# Side-chain changes in a nanobody against a bacterial MORN repeat-containing protein

Target, a bacterial MORN repeat-containing protein: MDWLWTWSGTYFGYREGDNLWTYDGRHVGRFTGTDVFACDGAYLGELIGDNRLITDRAKLGWRQDGFTPFETRIVYACCADYIGYEMDAGYEDFPAPKALTAKHNRERAARRYRTREQADAAVF

Starting nanobody (VHH): EVKLVESGGGLVQPGGSLRLSCAASGSYSRFLRMGWYRQTPGKQRDLVADITAFHKTNYGDSVKGRFTISRDNTKNTVYLQMNSLKPEDTAVYYCYGQLNIETTYWGQGTQVTVSS

The two are predicted to dock like this:
């Protein structure tokens, strides 16, 4: 079990095996390597360092097969927030646990089209 | 347990080139920053170059234009291409990797000697 924070330093929850859990016991993602995908298969973000989650805006349209979340768990009262790291161009903060909803994920996926086109043009 | 293993040091003539590599073993997370310091006997370590997980580079003034740092995040490996080497580049080169704000790992050092 590995405790996780967002790039801005908000306490998120933890990783257990390949599963991402919020601090309030919701199963909200699965890891493929360091990338994290939501239960509907949408890319959420990725792990950098030992414990910080960030979102690469160029990947917002990435998808994998979805999954059925496990049942909600007992709440862990683990951790305080950390200091935030400096944000880099082309990235944005990982969603806070309270923001993770089906609506939020659809809105992020809709942005992928514009962000992907802008990021591709800037790289080349 | 994270260990950094340097390779690629050695003896080279002035004007020559070397490529240093540093691979992290036992780590599955990308480092926030990886890079190189160098130290000559009796002196403090000086920054040579580093590179963030986002591929942003930073170079010491004495190596700008001659050295190029890069990284492969999937292998957790940093590379230093050293061109136009000068005798004053002679030093022990130490790799480092910053895992988080509080935790930095260091390699054992590799000797680079630039001599006729």
């Amino acid at each position: 079990m590995d405790w996780l924070w967002t790039w801005s330093g908000t306490y998120f929850g933890y990783r257990e095996g390949d599963n991402l859990w919020t601090y309030d016991g919701r199963h909200v993602g699965r890891f493929t390597g360091t990338d994290v995908f939501a239960c509907d298969g949408a890319y959420l973000g990725e792990l950098i360092g030992d414990n910080r989650l960030i979102t690469d805006r160029a990947k917002l349209g990435w998808r994998q097969d979805g999954f059925t979340p496990f049942e909600t768990r007992i709440v862990y009262a683990c951790c305080a927030d950390y200091i935030g790291y400096e944000m880099d161009a082309g990235y944005e903060d990982f969603p806070a646990p309270k923001a993770l909803t089906a609506k939020h994920n659809r809105e992020r996926a809709a942005r992928r089209y514009r962000t992907r086109e802008q990021a591709d043009a800037a790289v080349f | 347990e994270v260990k950094l293993v340097e390779s690629g040091g050695g003896l080279v003539q002035p004007g020559g080139s070397l490529r240093l590599s540093c691979a992290a073993s036992g780590s599955y997370s990308r480092f926030l920053r990886m890079g190189w310091y160098r130290q000559t006997p009796g002196k403090q370590r000086d920054l040579v170059a580093d590179i963030t997980a986002f591929h942003k580079t930073n170079y010491g003034d004495s190596v700008k234009g001659r050295f190029t740092i890069s990284r492969d995040n999937t292998k957790n490996t940093v590379y230093l291409q050293m061109n136009s080497l000068k005798p004053e580049d002679t030093a022990v080169y130490y790799c480092y990797g910053q895992l988080n704000i509080e935790t930095t790992y260091w390699g054992q050092g590799t000797q680079v000697t630039v001599s006729s």

Residues are numbered sequentially along each chain, without an antibody numbering scheme. All structures and binding effects described here were computed with a model, and none was measured.

The site combined strand and loop residues of the target. In the nanobody's CDR1, S29 and R30 hydrogen-bonded to the target backbone at G49, with R30 also reaching the backbone of L47 and forming a salt bridge with E46. Binder L32 rested against target W7, I48 and Y85. In CDR2, F54 occupied a largely hydrophobic patch, and K56 paired with target D88. In CDR3, L99 lay against target G49 and D50, N100 hydrogen-bonded to D50, and I101 contacted Y85.

## 1. K56I

The K56I change in CDR2 was predicted to be very harmful. Lysine had formed a salt bridge with target D88, and with isoleucine the model could not place the nanobody reliably. A short, branched hydrocarbon offers nothing to a carboxylate, so the missing charge pair was a likely cause. The starting design was retained.

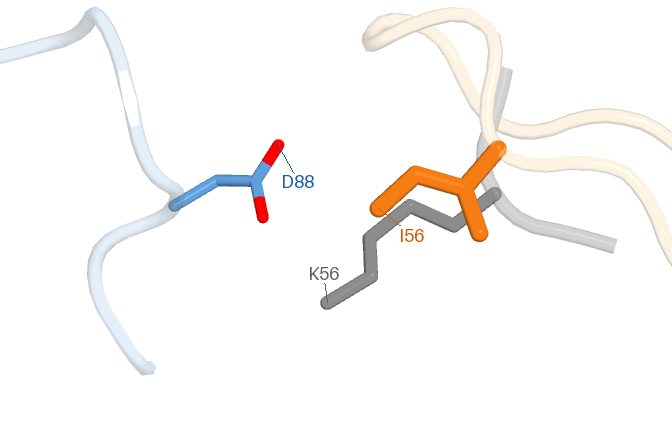
K56I beside target D88, with the old side chain in gray, the new one in orange and target residues in blue. Throughout, dashed lines are the polar contacts of just the one model drawn; a bond that most other predictions lack is treated as absent in the text.

## 2. L99R

With L99R in CDR3, the nanobody was predicted to bind better. Leucine had simply lain against target G49 and D50. Arginine stayed against G49 and added a salt bridge with D50, a hydrogen bond to the G49 backbone and a backbone-to-backbone hydrogen bond with D50. An exposed acidic loop plausibly suited a positive hydrogen-bond donor better than a nonpolar side chain. This candidate became the best design so far.

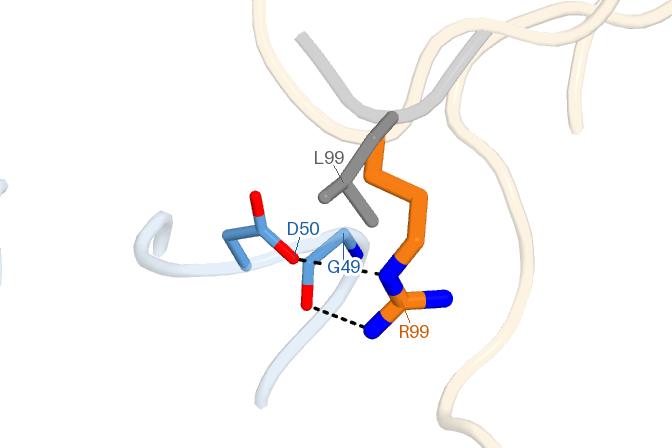
L99R with target G49 and D50.

## 3. F54L

F54L, in CDR2, made binding less likely, by the model. The phenylalanine had nestled among target W7, I48, I54, D88 and Y91. Leucine kept most of these neighbors but lost I48 and touched M87 instead. Elsewhere, binder K56 gained contact with target E86, while R99 lost its hydrogen bond to G49. The smaller side chain probably filled the patch less well than a flat ring, and phenylalanine was kept.

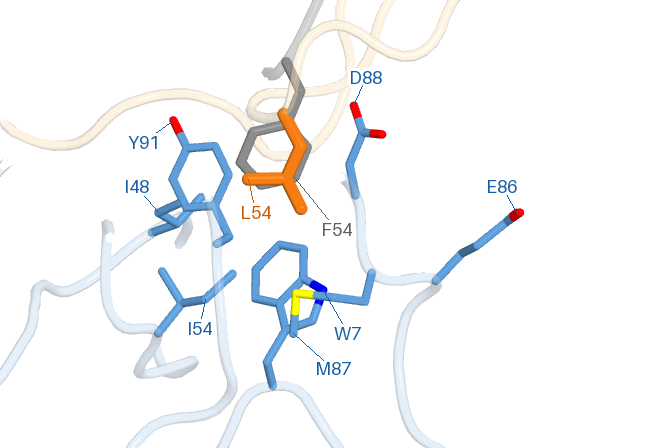
F54L among target W7, I48, I54, E86, M87, D88 and Y91.

## 4. Y28R

The CDR1 change Y28R was expected to hurt considerably. Tyrosine had made no lasting contact with the target. Arginine formed a salt bridge with target D18, outside the original site, but also came near the like charge of target R15, and binder R99 lost its hydrogen bond to G49. Repulsion and a shifted pose may have outweighed the new charge pair. The change was discarded.

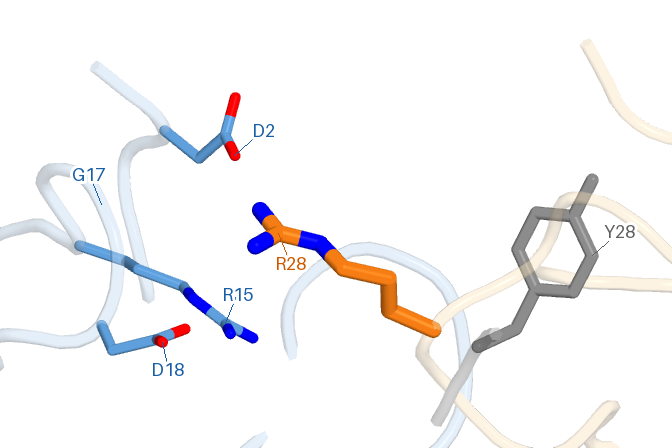
Y28R near target D2, R15, G17 and D18, with the old binder laid onto the new pose.

## 5. F54K/N100H

The candidate carrying F54K/N100H was predicted to bind much worse. No dependable pose emerged to show what replaced the packing of F54 or the hydrogen bond from N100 to target D50. Lysine would bring a charge into a mostly nonpolar patch, and histidine might not reproduce asparagine's bonding geometry. Their effects could not be separated, and neither was kept.

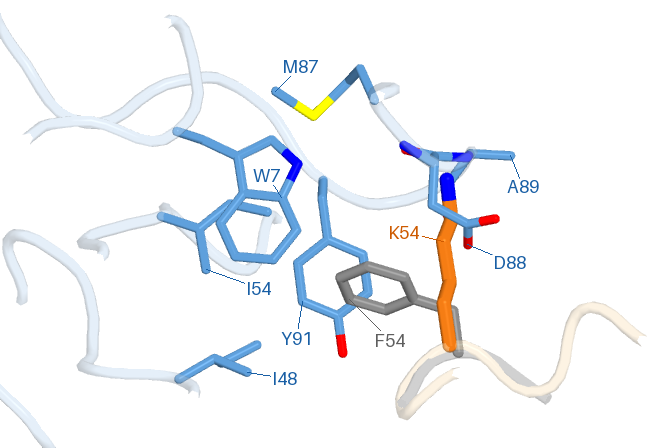
F54K among target W7, I48, I54, M87, D88, A89 and Y91, with the variant laid onto the earlier design's pose.

## 6. L32S/I101V

Together, L32S in CDR1 and I101V in CDR3 made the nanobody far less likely to bind, by the model. In the best design so far, L32 touched target W7, I48, G49 and Y85, while I101 lay against Y85 and made a backbone hydrogen bond to it. Both changes removed nonpolar bulk near that tyrosine, and the resulting pose was too uncertain to interpret. The pair was dropped, with neither change singled out by this comparison.

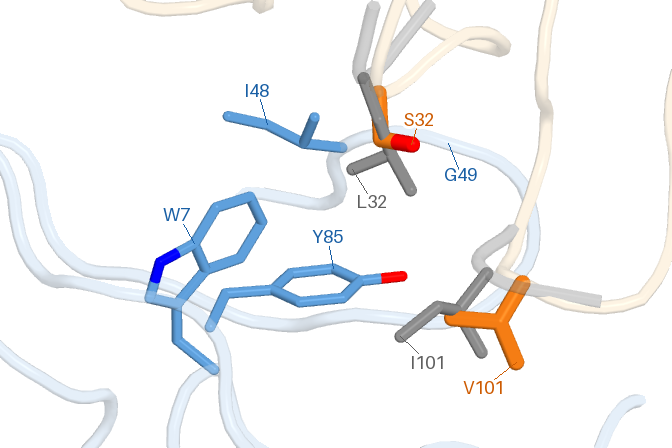
L32S/I101V with target W7, I48, G49 and Y85.

## 7. L32S

L32S alone was predicted to be severely harmful. The model again failed to settle on a pose, probably because a small, polar serine could not cover target W7, I48 and Y85 as leucine had. This change was thus sufficient to account for the previous result, leaving the effect of I101V unknown. Leucine stayed.

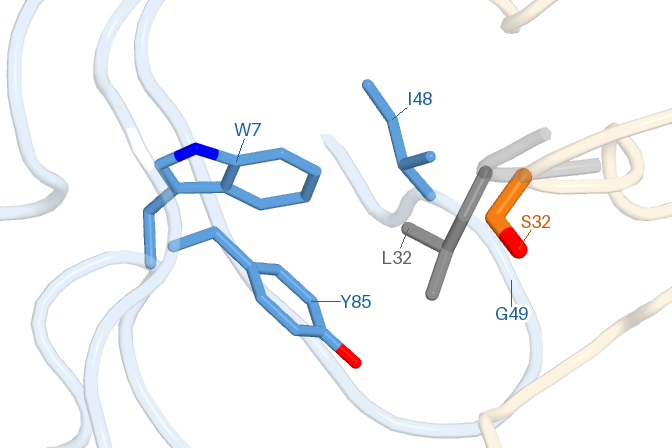
L32S with target W7, I48, G49 and Y85.

## 8. R99E

Reversing a CDR3 charge with R99E was expected to hurt badly. Arginine had held the target's G49–D50 loop through hydrogen bonds and a salt bridge, whereas the glutamate candidate had no trustworthy placement. A carboxylate facing D50 would turn attraction into repulsion, a reasonable explanation for the loss. Arginine was retained.

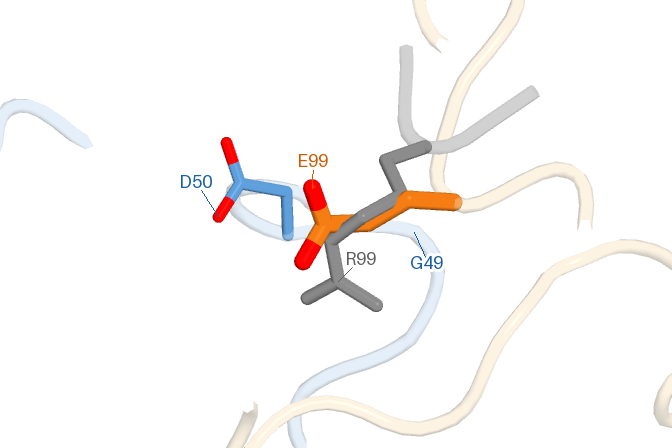
R99E beside target G49 and D50.

## 9. F54M/K56V

The model predicted much worse binding for F54M/K56V, both in CDR2. Methionine replaced the ring seated by target W7 and Y91 with a flexible chain, and valine removed the charge paired with D88. The complex could not be modelled with confidence. The valine echoed the earlier K56I result, but the share due to each change was unresolved, and both were set aside.

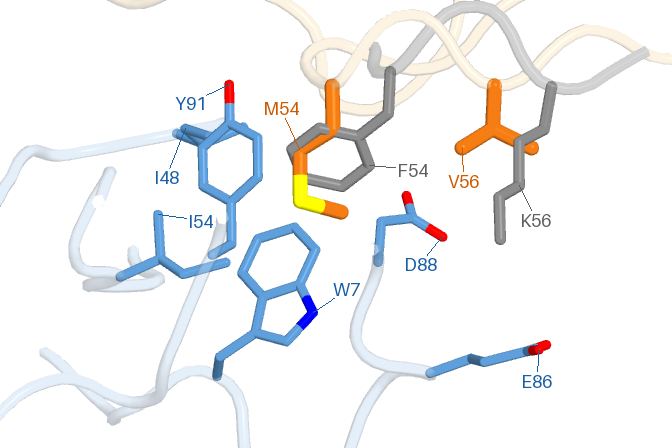
F54M/K56V with target W7, I48, I54, E86, D88 and Y91.

## 10. I101E

I101E, in CDR3, was expected to help. Isoleucine had contacted only target Y85, through packing and a backbone hydrogen bond. Glutamate hydrogen-bonded to Y85, lay against Y82 and formed a salt bridge with target R52. Although close in sequence to binder R99, this position reached a basic residue, which likely explained why a negative charge suited it. The candidate, now carrying L99R/I101E, became the best design so far.

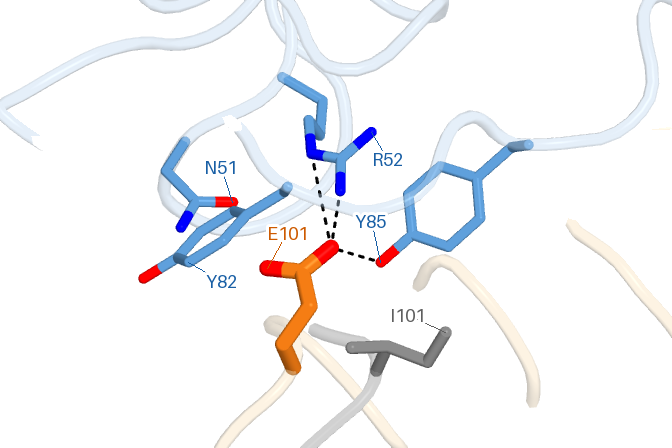
I101E with target N51, R52, Y82 and Y85.

## 11. F54R/R99H

Binding was far less likely, by the model, with F54R/R99H. The first change put a charged group where phenylalanine had met hydrophobic target residues. The second offered target D50 a shorter, mostly neutral histidine in place of its salt-bridge partner. Either could have caused the decline, and the pose was too doubtful to reveal new contacts. Neither was carried forward.

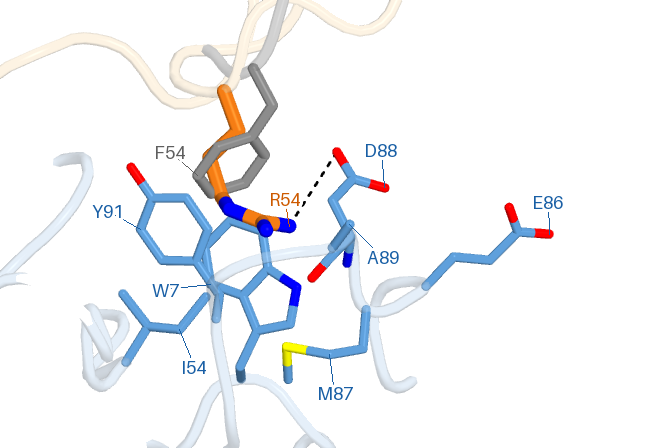
F54R among target W7, I54, E86, M87, D88, A89 and Y91.

## 12. R99Y

The R99Y candidate was predicted to bind far worse. Tyrosine still lay against target G49 and D50, but the salt bridge and hydrogen bonds of arginine were gone. Taken with the leucine and glutamate results, this suggested that covering the loop mattered less than complementing its charge and backbone. Arginine remained.

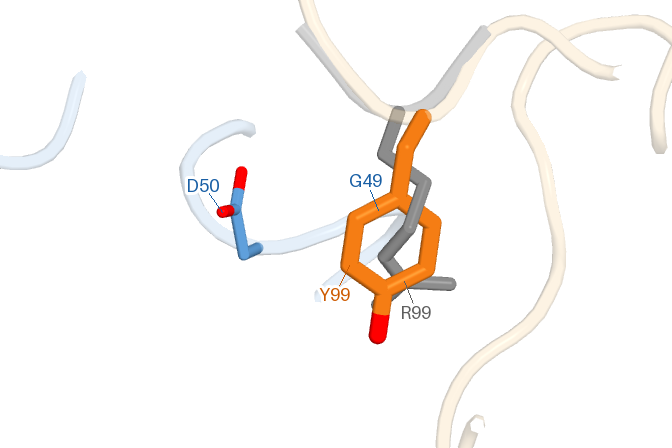
R99Y against target G49 and D50.

## 13. L32I/E101T

L32I/E101T was predicted to do substantial harm. Isoleucine at 32 kept target Y85 and touched G49 but lost W7 and I48. Threonine at 101 merely rested against Y85, giving up the hydrogen bond to it, the salt bridge with R52 and the contact with Y82. Binder K56 gained some packing against target D88. Altered branching at one position and lost charge at the other could both have contributed, and the pair was rejected.

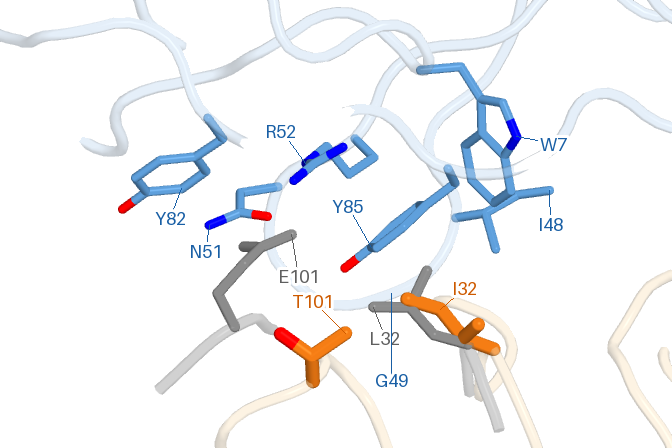
L32I/E101T with target W7, I48, G49, N51, R52, Y82 and Y85.

## 14. Y28S/K56R

By the model, Y28S/K56R was more likely to bind. Binder position 28 only grazed target T34, whether tyrosine or serine. K56 had by this stage paired with both E86 and D88 of the target. Arginine preserved those salt bridges, lay against E86 and hydrogen-bonded to the M87 backbone, while binder E101 gained a hydrogen bond to target N51. Arginine's broad guanidinium group offered a plausible explanation, although neither change was tested alone. Both entered the best design so far.

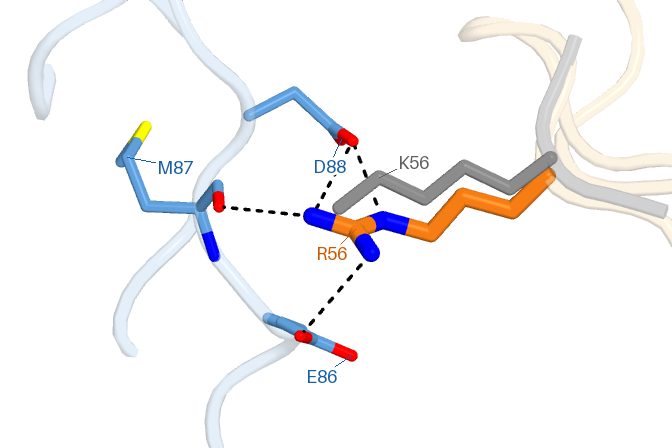
K56R with target E86, M87 and D88.

## 15. F54Q

F54Q was expected to hurt greatly. Glutamine still touched target W7, D88 and Y91 but lost the isoleucines I48 and I54. Binder R30 lost a hydrogen bond to target Y91, and R99 lost its packing and a hydrogen bond at G49. New contacts appeared from binder L32, A53 and E101 to target G49, I48 and Y85, respectively, but evidently did not compensate. As with leucine, removing the ring seemed to unsettle the wider interface, so phenylalanine stayed.

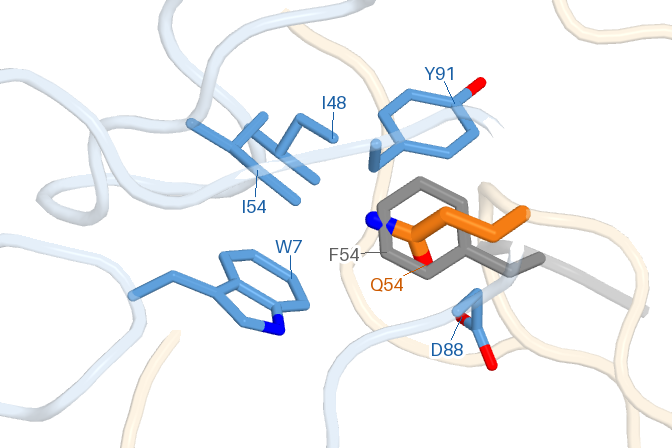
F54Q among target W7, I48, I54, D88 and Y91.

## 16. R56I

With R56I, the model predicted a steep decline in binding. Arginine had engaged target E86, D88 and the M87 backbone, and without it no reliable pose was found. The result mirrored K56I, suggesting that this acidic loop still called for a positive partner despite the gains in CDR3. The change was not adopted.

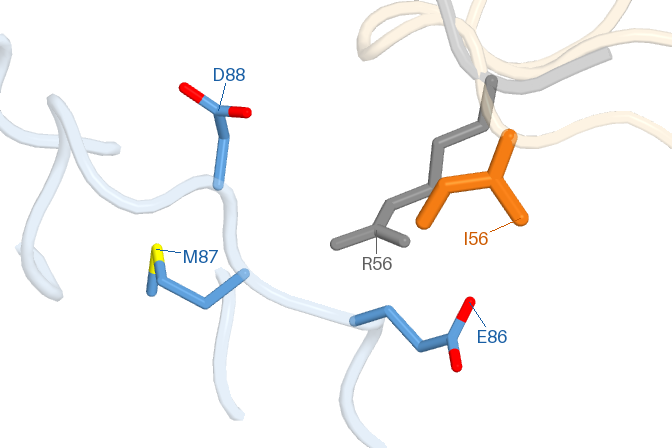
R56I beside target E86, M87 and D88.

## The best design and what the target favored

The best design overall carried Y28S/K56R/L99R/I101E: EVKLVESGGGLVQPGGSLRLSCAASGSSSRFLRMGWYRQTPGKQRDLVADITAFHRTNYGDSVKGRFTISRDNTKNTVYLQMNSLKPEDTAVYYCYGQRNEETTYWGQGTQVTVSS

It was predicted to bind far better than the starting nanobody, although its modelled interface was only moderately confident.

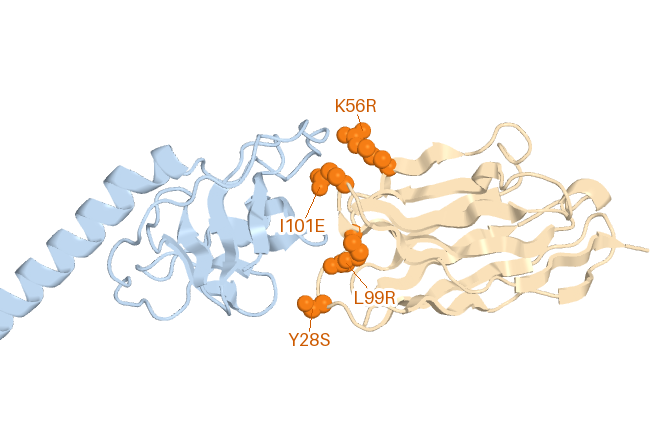
The final complex, with the target in pale blue, the binder in pale orange and side chains that differ from the start as orange spheres.

The predictions favored hydrophobic packing combined with matched charges. Binder L32 and F54 covered the target surface around W7 and I48, with leucine preferred at 32 and an aromatic ring at 54. Arginine suited position 99, facing target G49 and D50. Position 56 needed a positive side chain for E86 and D88, and glutamate at 101 complemented R52 and the nearby tyrosines. Binder S29, R30 and N100 supplied further polar contacts but were never changed individually.

The predictions argued against shrinking the hydrophobic residues or making them polar, removing the positive charge at 56 or 99, and placing an acid opposite D50. At the peripheral position 28, serine was compatible with an improved design, whereas arginine was disfavored.